Side-chain changes in a nanobody against a Myxococcus PEGA domain

The starting design was a nanobody (VHH) that sat against the strands and adjoining loops of a PEGA domain-containing protein from Myxococcus, using both its CDRs and its framework. All complexes here were modeled, so every structure and binding outcome is a prediction rather than a measurement.

Target sequence, possibly one domain of the protein: MARAREMMAGAQSTSGDVALRCDPDDAEVYLDGVLQGLCSDYSGSPRGLTLGTGLHQIEVKKRGYWPYTTYYEPSGARARLTIQLRSSESVPGGSTP

Starting nanobody: QVQLVESGGGLVQAGGSLRLSCAASGFTSSNTVFAWYRQAPGKEREWVAAISGRTGRTRYADSVKGRFTISRDNAKNTVYLQMNSLKPEDTAVYYCNVQDFSEGGDVGNYWGQGTQVTVSA

Backbone model:
Amino acid sequence: MARAREMMAGAQSTSGDVALRCDPDDAEVYLDGVLQGLCSDYSGSPRGLTLGTGLHQIEVKKRGYWPYTTYYEPSGARARLTIQLRSSESVPGGSTP
Amino acid sequence: QVQLVESGGGLVQAGGSLRLSCAASGFTSSNTVFAWYRQAPGKEREWVAAISGRTGRTRYADSVKGRFTISRDNAKNTVYLQMNSLKPEDTAVYYCNVQDFSEGGDVGNYWGQGTQVTVSA
Repeated sequence: MARAREMMAGAQSTSGDVALRCDPDDAEVYLDGVLQGLCSDYSGSPRGLTLGTGLHQIEVKKRGYWPYTTYYEPSGARARLTIQLRSSESVPGGSTP
Repeated sequence: QVQLVESGGGLVQAGGSLRLSCAASGFTSSNTVFAWYRQAPGKEREWVAAISGRTGRTRYADSVKGRFTISRDNAKNTVYLQMNSLKPEDTAVYYCNVQDFSEGGDVGNYWGQGTQVTVSA
């Protein structure tokens, strides 16, 4: 039977979810380039964004704001990402010091 | 306190190579994702490459695939970006970033101060 092999293989192949806290919360969420819905749909109350195994690209976009891109690899526990989009009317590229 | 220090930037002719280093200190977590971002003058900062601190899996922006390689030396707590076949459009300040995915908590998000890469035609 493959149970012991599955346990060993599963040590690196983990799925999970991520709760998204965005401002604005009606920004669109893309997972690996595929539209998923709005940030508010994945707030973790009740559900987060479900991810398969591996290193995933998460993009959050709204018209009038610079796109936000980040990466996440699930480890089995829920993570919380807090995302504040910057207005595209502000100084270009000024998201961190 | 986490600190990230980039180095290895400079002036290089198109077609040349540079290797960037990101030395990290103050880390307490093993479940991390390291990334390089870049910001050209007058443009928004863009993602370049990422590597999982837990598994070593990598991802690349389409504009750099086949030319750039991200790697890490976990024992030295250092992430590298090997940049080959450089083009003038690669000119930017390159920033090291780490996200720390502590179990059940908010993601820690840390940035370095950047290193300048200039590619002349």

Numbering is sequential along each chain, not by an antibody scheme. The binder's framework met target Trp66, Thr69 and Tyr71, CDR2 gathered around target Glu73, and CDR3 reached target Arg80 and Leu81. Each candidate was built from and compared with the best design so far, the reference.

The first candidate combined p.Thr55Ser in CDR2 with p.Phe101Leu and p.Val107Ile in CDR3. Thr55 had hydrogen-bonded to target Glu73, Phe101 had rested on target Tyr72, and Val107 had touched target Leu81 while pairing backbones with Arg80. Predicted affinity increased, and this became the reference. Ser55 kept the hydrogen bond, Leu101 met target Ala79, and Ile107 added target Tyr72 and Ala79 to its contacts. Binder Gly105 also gained a backbone bond to target Arg80. Isoleucine plausibly filled the hydrophobic patch better, though no change was tested alone.

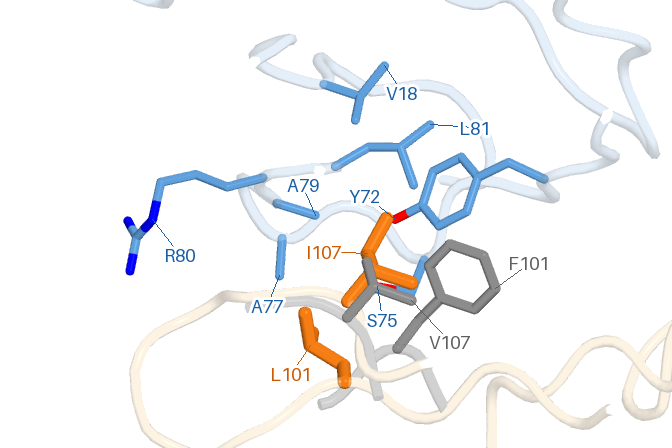
Changes p.Val107Ile and p.Phe101Leu near target Tyr72, Ala79, Arg80 and Leu81, with old side chains gray, new ones orange and target residues blue. Only one of the repeated predictions is pictured each time, with dashes for its possible hydrogen bonds; the text counts only contacts that most of the models share.

Next, p.Gly105Asp replaced the CDR3 glycine that paired with target Arg80. The candidate was expected to be a weaker binder and was dropped. Asp105 formed a salt bridge with Arg80, but the backbone bond disappeared, suggesting that glycine's conformational freedom mattered more than an added charge pair.

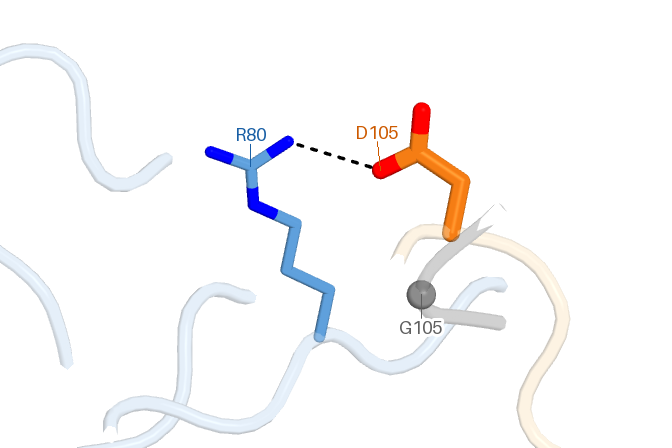
Change p.Gly105Asp beside target Arg80, with the old binder laid onto the new pose.

In CDR2, p.Ser52Arg replaced a serine hydrogen-bonded to target Glu73. This was predicted to be strongly deleterious and was discarded. The complex could not be modeled reliably. Although arginine complements glutamate in charge, it was probably too long for this spot.

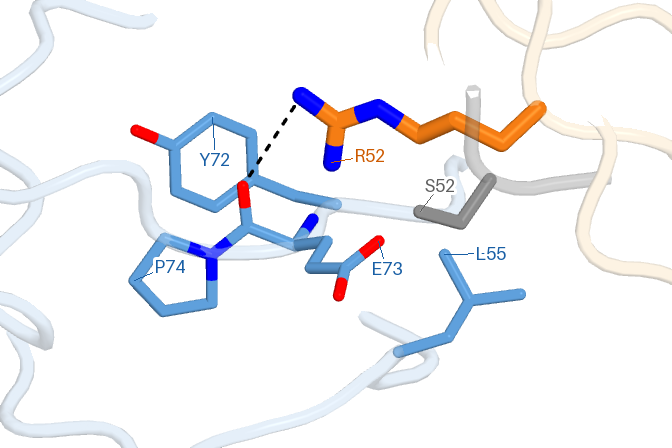
Change p.Ser52Arg near target Leu55, Tyr72 and Glu73.

The following candidate paired p.Phe34Met in CDR1 with p.Arg57Glu in CDR2. Phe34 had no consistent target contact, while Arg57 lay against target Gly54. The pair was predicted to be beneficial and was carried forward. Met34 also stayed off the target, whereas Glu57 lay along target Leu55 and hydrogen-bonded to its backbone. That contact may have helped, but the two effects could not be separated.

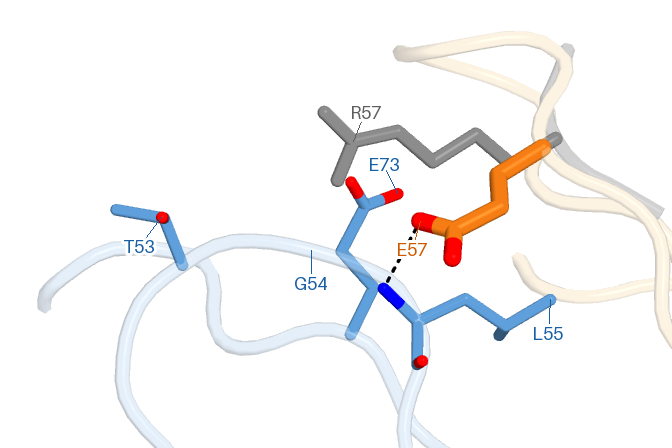
Change p.Arg57Glu near target Gly54, Leu55 and Glu73.

With p.Gln99Val, CDR3 gave up a glutamine that hydrogen-bonded to target Thr70 and the Tyr71 backbone. The result was expected to be a stronger binder and became the reference. Val99 only grazed target Thr70, Tyr71 and Tyr72, while binder Ile107 now reached target Val18. A compact side chain may have let the neighboring surfaces settle together.

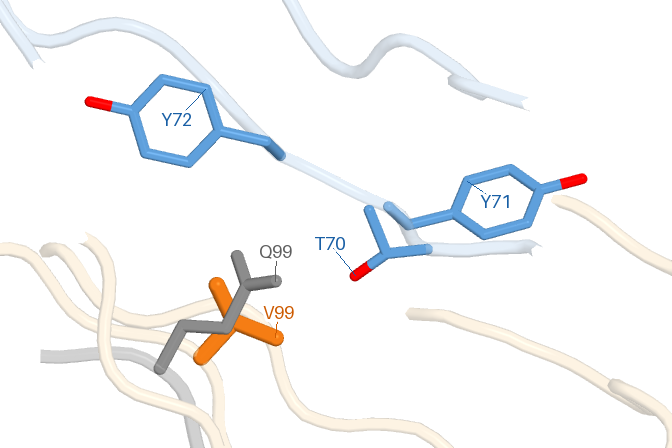
Change p.Gln99Val opposite target Thr70, Tyr71 and Tyr72.

Then came p.Ser52Asp, p.Glu57Ser and p.Val99Ile together. Ser52 had bonded to target Glu73, Glu57 had held target Leu55 despite the like charge of nearby Glu73, and Val99 had skimmed target Thr70 through Tyr72. Predicted affinity decreased sharply, so none was kept. No dependable pose emerged. Repulsion between Asp52 and target Glu73 was a plausible cause, though the other changes could have contributed.

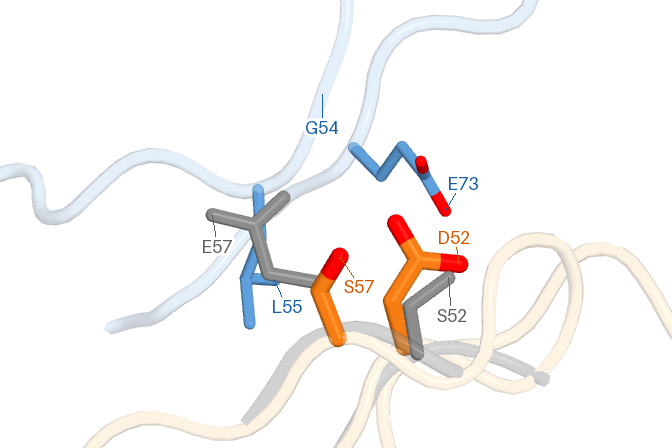
Changes p.Glu57Ser and p.Ser52Asp near target Gly54, Leu55 and Glu73, with the variant laid onto the earlier pose.

Another candidate joined p.Arg54Tyr in CDR2 with p.Leu101Met and p.Gly105Pro in CDR3. Arg54 had made a salt bridge with target Glu73 and a hydrogen bond to the Pro74 backbone, Leu101 had touched target Ala79, and Gly105 had paired with target Arg80. The set was predicted to be very harmful and was rejected. Its placement on the target was uncertain. Tyrosine lacks arginine's charge and proline lacks a backbone NH, but neither could be singled out.

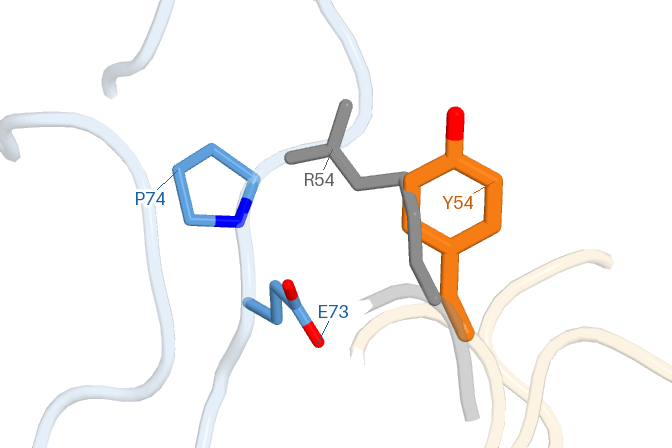
Change p.Arg54Tyr beside target Glu73 and Pro74.

In CDR1, p.Asn31Ile altered a residue that had initially bonded to target Ser75 but by now had no lasting contact. Predicted affinity increased, and the change was kept. Ile31 made no lasting contact either. Binder Thr32 came to rest on target Tyr72, while binder Arg54 lost its hold on target Glu73 and Pro74. The contacts did not clearly explain the gain, which may have reflected a shift in the loop.

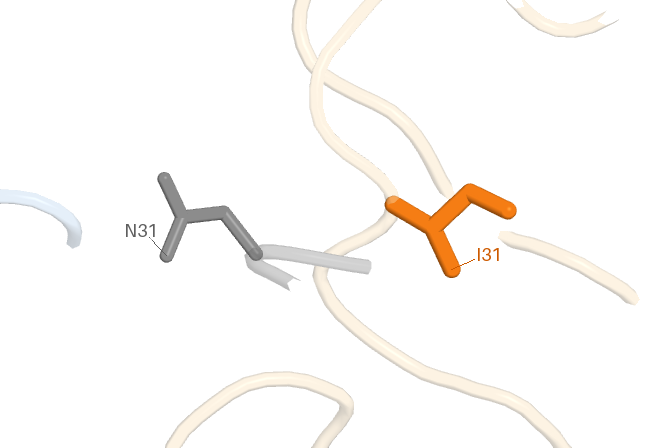
Change p.Asn31Ile, with the old binder laid onto the new pose and no target residue close enough to draw.

The change p.Asp106Gly removed a CDR3 side chain that formed a salt bridge with target Arg80. It was predicted to be harmful and was not retained. Gly106 hardly reached Arg80, and binder Thr32 left target Tyr72, although binder Arg54 regained its bond to target Pro74. Losing the charge pair was the likeliest cost.

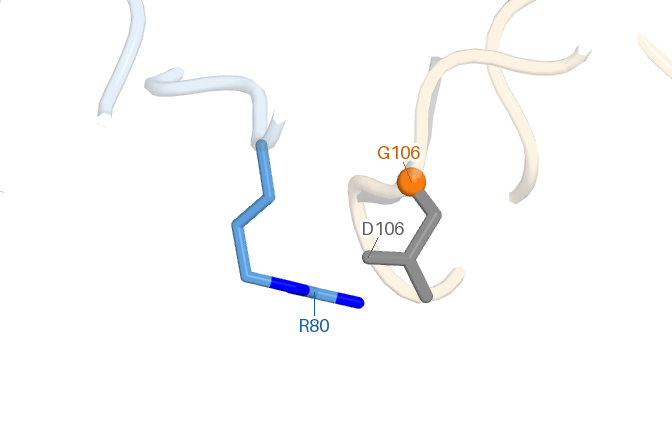
Change p.Asp106Gly beside target Arg80.

Nearby, p.Gly104Asn altered a residue whose backbone hydrogen-bonded to target Arg80. It was predicted to be neutral, and the reference stood. Asn104 made the same backbone bond, so the added side chain apparently neither helped nor interfered.

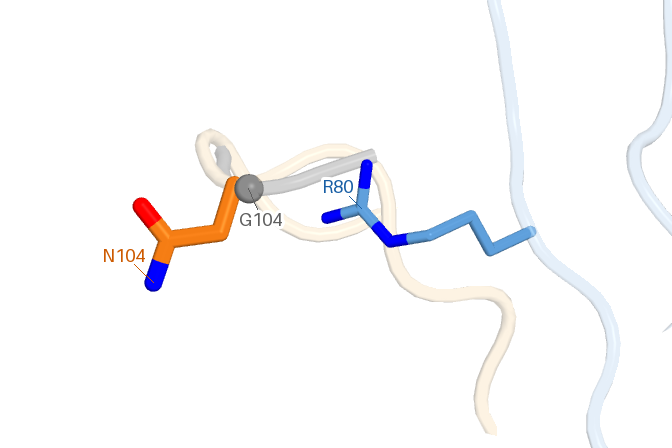
Change p.Gly104Asn beside target Arg80, with the old binder laid onto the new pose.

Back in CDR1, p.Thr32Ile replaced the threonine resting on target Tyr72. This candidate was expected to be a stronger binder and took over as the reference. Ile32 touched both target Tyr72 and Glu73. It kept threonine's branched shape while offering more nonpolar surface, which probably suited the aromatic ring.

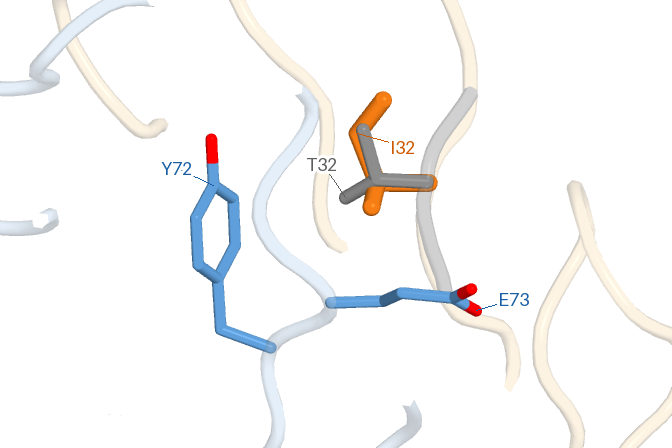
Change p.Thr32Ile beside target Tyr72 and Glu73.

With p.Glu57Leu, CDR2 lost the glutamate that lay along target Leu55 and bonded to its backbone. The swap was predicted to be harmless but no better, and was not adopted. Leu57 touched target Gly54 instead, and binder Ser52 lost contact with target Leu55. The hydrogen bond thus seemed dispensable, perhaps because removing a negative charge near target Glu73 compensated.

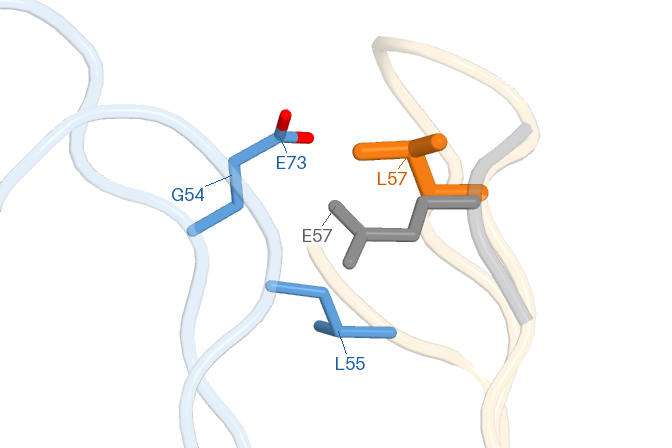
Change p.Glu57Leu near target Gly54, Leu55 and Glu73.

The change p.Ser52Tyr returned to the CDR2 serine, which in the reference touched target Leu55 and bonded to Glu73. Predicted affinity decreased steeply, and serine stayed. Modeling gave no trustworthy arrangement. As with arginine, bulk was the probable problem, even though tyrosine also carries a hydroxyl.

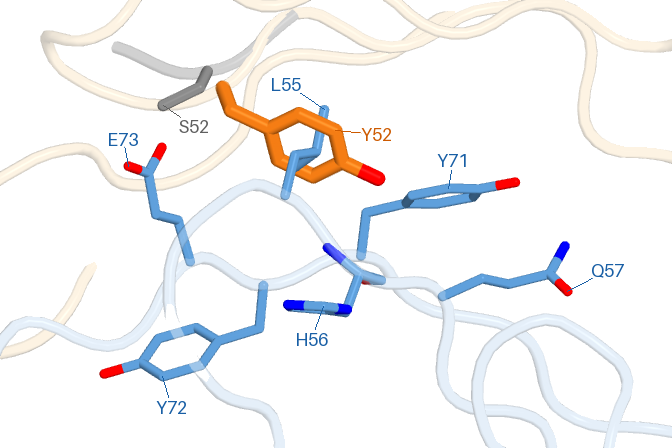
Change p.Ser52Tyr near target Leu55, Tyr71 and Glu73, with the variant laid onto the earlier pose.

In CDR3, p.Val99Leu enlarged the residue that lightly brushed target Thr70, Tyr71 and Tyr72. The candidate was expected to be a much weaker binder and was set aside. Leu99 still only skimmed the target, while binder Ile32 lost target Glu73 and binder Val33 lost target Leu55 and Tyr72. Like the original glutamine, leucine is longer than valine, and it may have pushed CDR1 away.

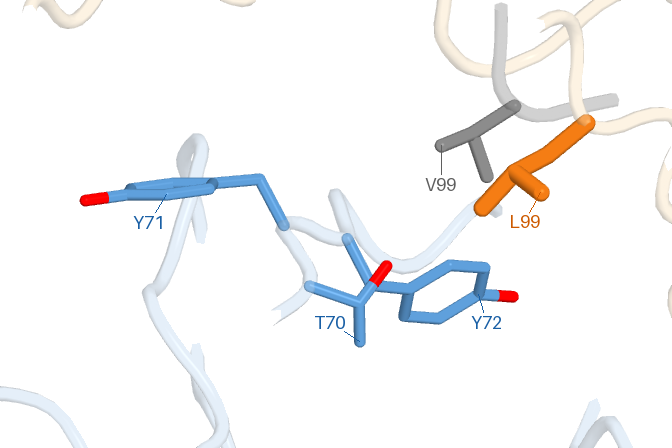
Change p.Val99Leu opposite target Thr70, Tyr71 and Tyr72.

Two side chains were shortened by p.Glu57Asp and p.Ile107Val. Glu57 had held target Leu55, and Ile107 had touched target Val18, Tyr72, Ala79, Arg80 and Leu81. Together they were predicted to be deleterious, and neither was kept. Asp57 lost Leu55 while leaving its charge near target Glu73, and Val107 no longer reached target Val18 or Ala79. Either loss could have accounted for the decline.

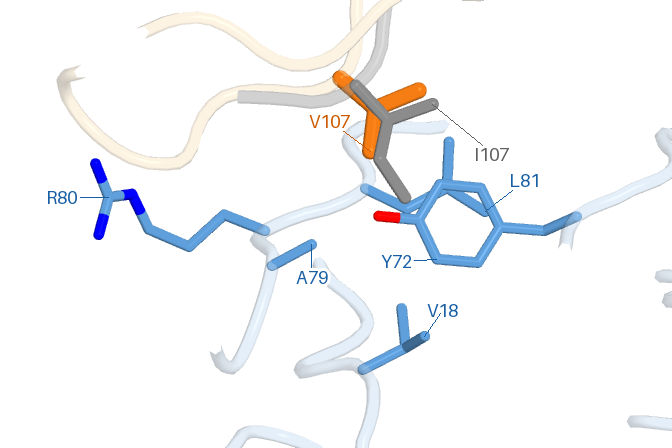
Change p.Ile107Val among target Val18, Tyr72, Ala79, Arg80 and Leu81.

In CDR2, p.Ala50Phe put a ring where a methyl group had met target Tyr71. This was predicted to be severely harmful and was dropped. Phe50 touched target Leu55 as well as Tyr71, but binder Tyr37 lost its bond to target Thr69, and binder Glu44 left target Trp66 and Pro67. The ring likely wedged the framework away.

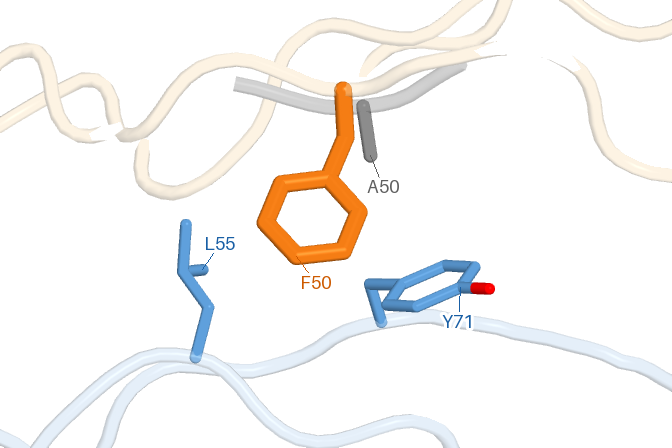
Change p.Ala50Phe beside target Leu55 and Tyr71.

A further candidate combined p.Ile32Phe, p.Ala50Asn and p.Gly105Pro. Ile32 had rested on target Tyr72 and Glu73, Ala50 on target Tyr71, and Gly105 had paired with target Arg80. Predicted affinity decreased greatly, and the reference stayed. No reliable complex was obtained. Crowding at binder positions 32 or 50 and a stiffened CDR3 backbone were all possible causes.

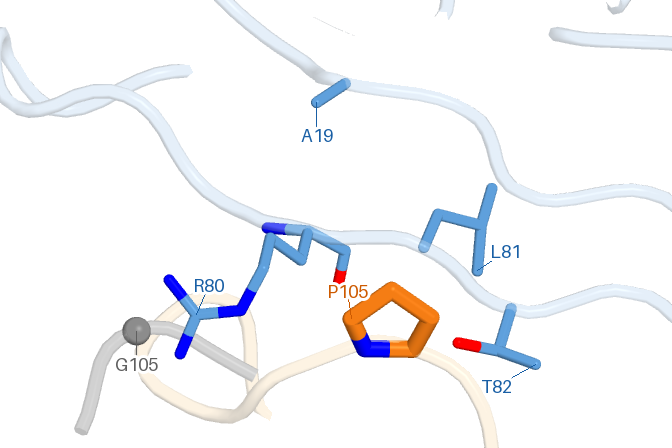
Change p.Gly105Pro near target Arg80 and Leu81, with the variant laid onto the earlier pose.

The best design overall was the reference established by p.Thr32Ile, which also carried p.Asn31Ile, p.Phe34Met, p.Thr55Ser, p.Arg57Glu, p.Gln99Val, p.Phe101Leu and p.Val107Ile. It was expected to be a much stronger binder than the start, and its interface was modeled with confidence.

Final nanobody: QVQLVESGGGLVQAGGSLRLSCAASGFTSSIIVMAWYRQAPGKEREWVAAISGRSGETRYADSVKGRFTISRDNAKNTVYLQMNSLKPEDTAVYYCNVVDLSEGGDIGNYWGQGTQVTVSA

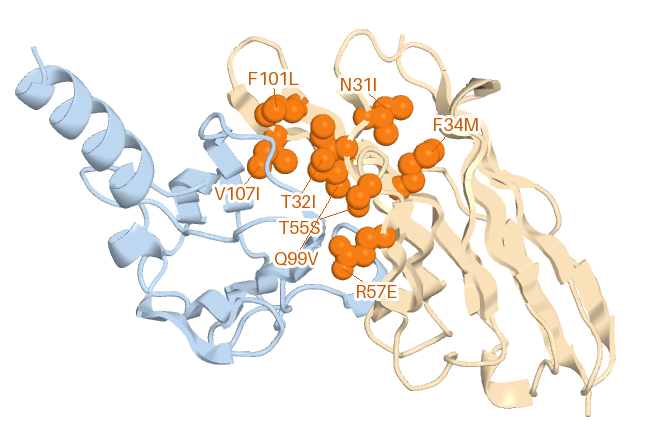
The whole final complex, with the target pale blue, the binder pale orange and side chains differing from the start as orange spheres.

For this target, the predictions favored branched hydrophobic binder residues around target Tyr72: Ile32, and Ile107 reaching toward target Val18, Ala79 and Leu81. They favored small residues at binder Ala50 and Val99, facing the strand around target Tyr71, and short hydroxyl side chains at binder Ser52 and Ser55 for target Glu73. Target Arg80 was best served by backbone bonds from CDR3, with glycine at 105 and aspartate at 106. Binder position 104 tolerated asparagine, and 57 accepted glutamate or leucine. Binder Tyr37, Glu44, Trp47 and Arg59, the last forming a salt bridge with target Asp32, were never varied but made contacts in both the starting and final designs. The predictions argued against bulk at binder positions 50 and 52, a longer side chain at 99, replacing Gly105, and removing the charge at 106.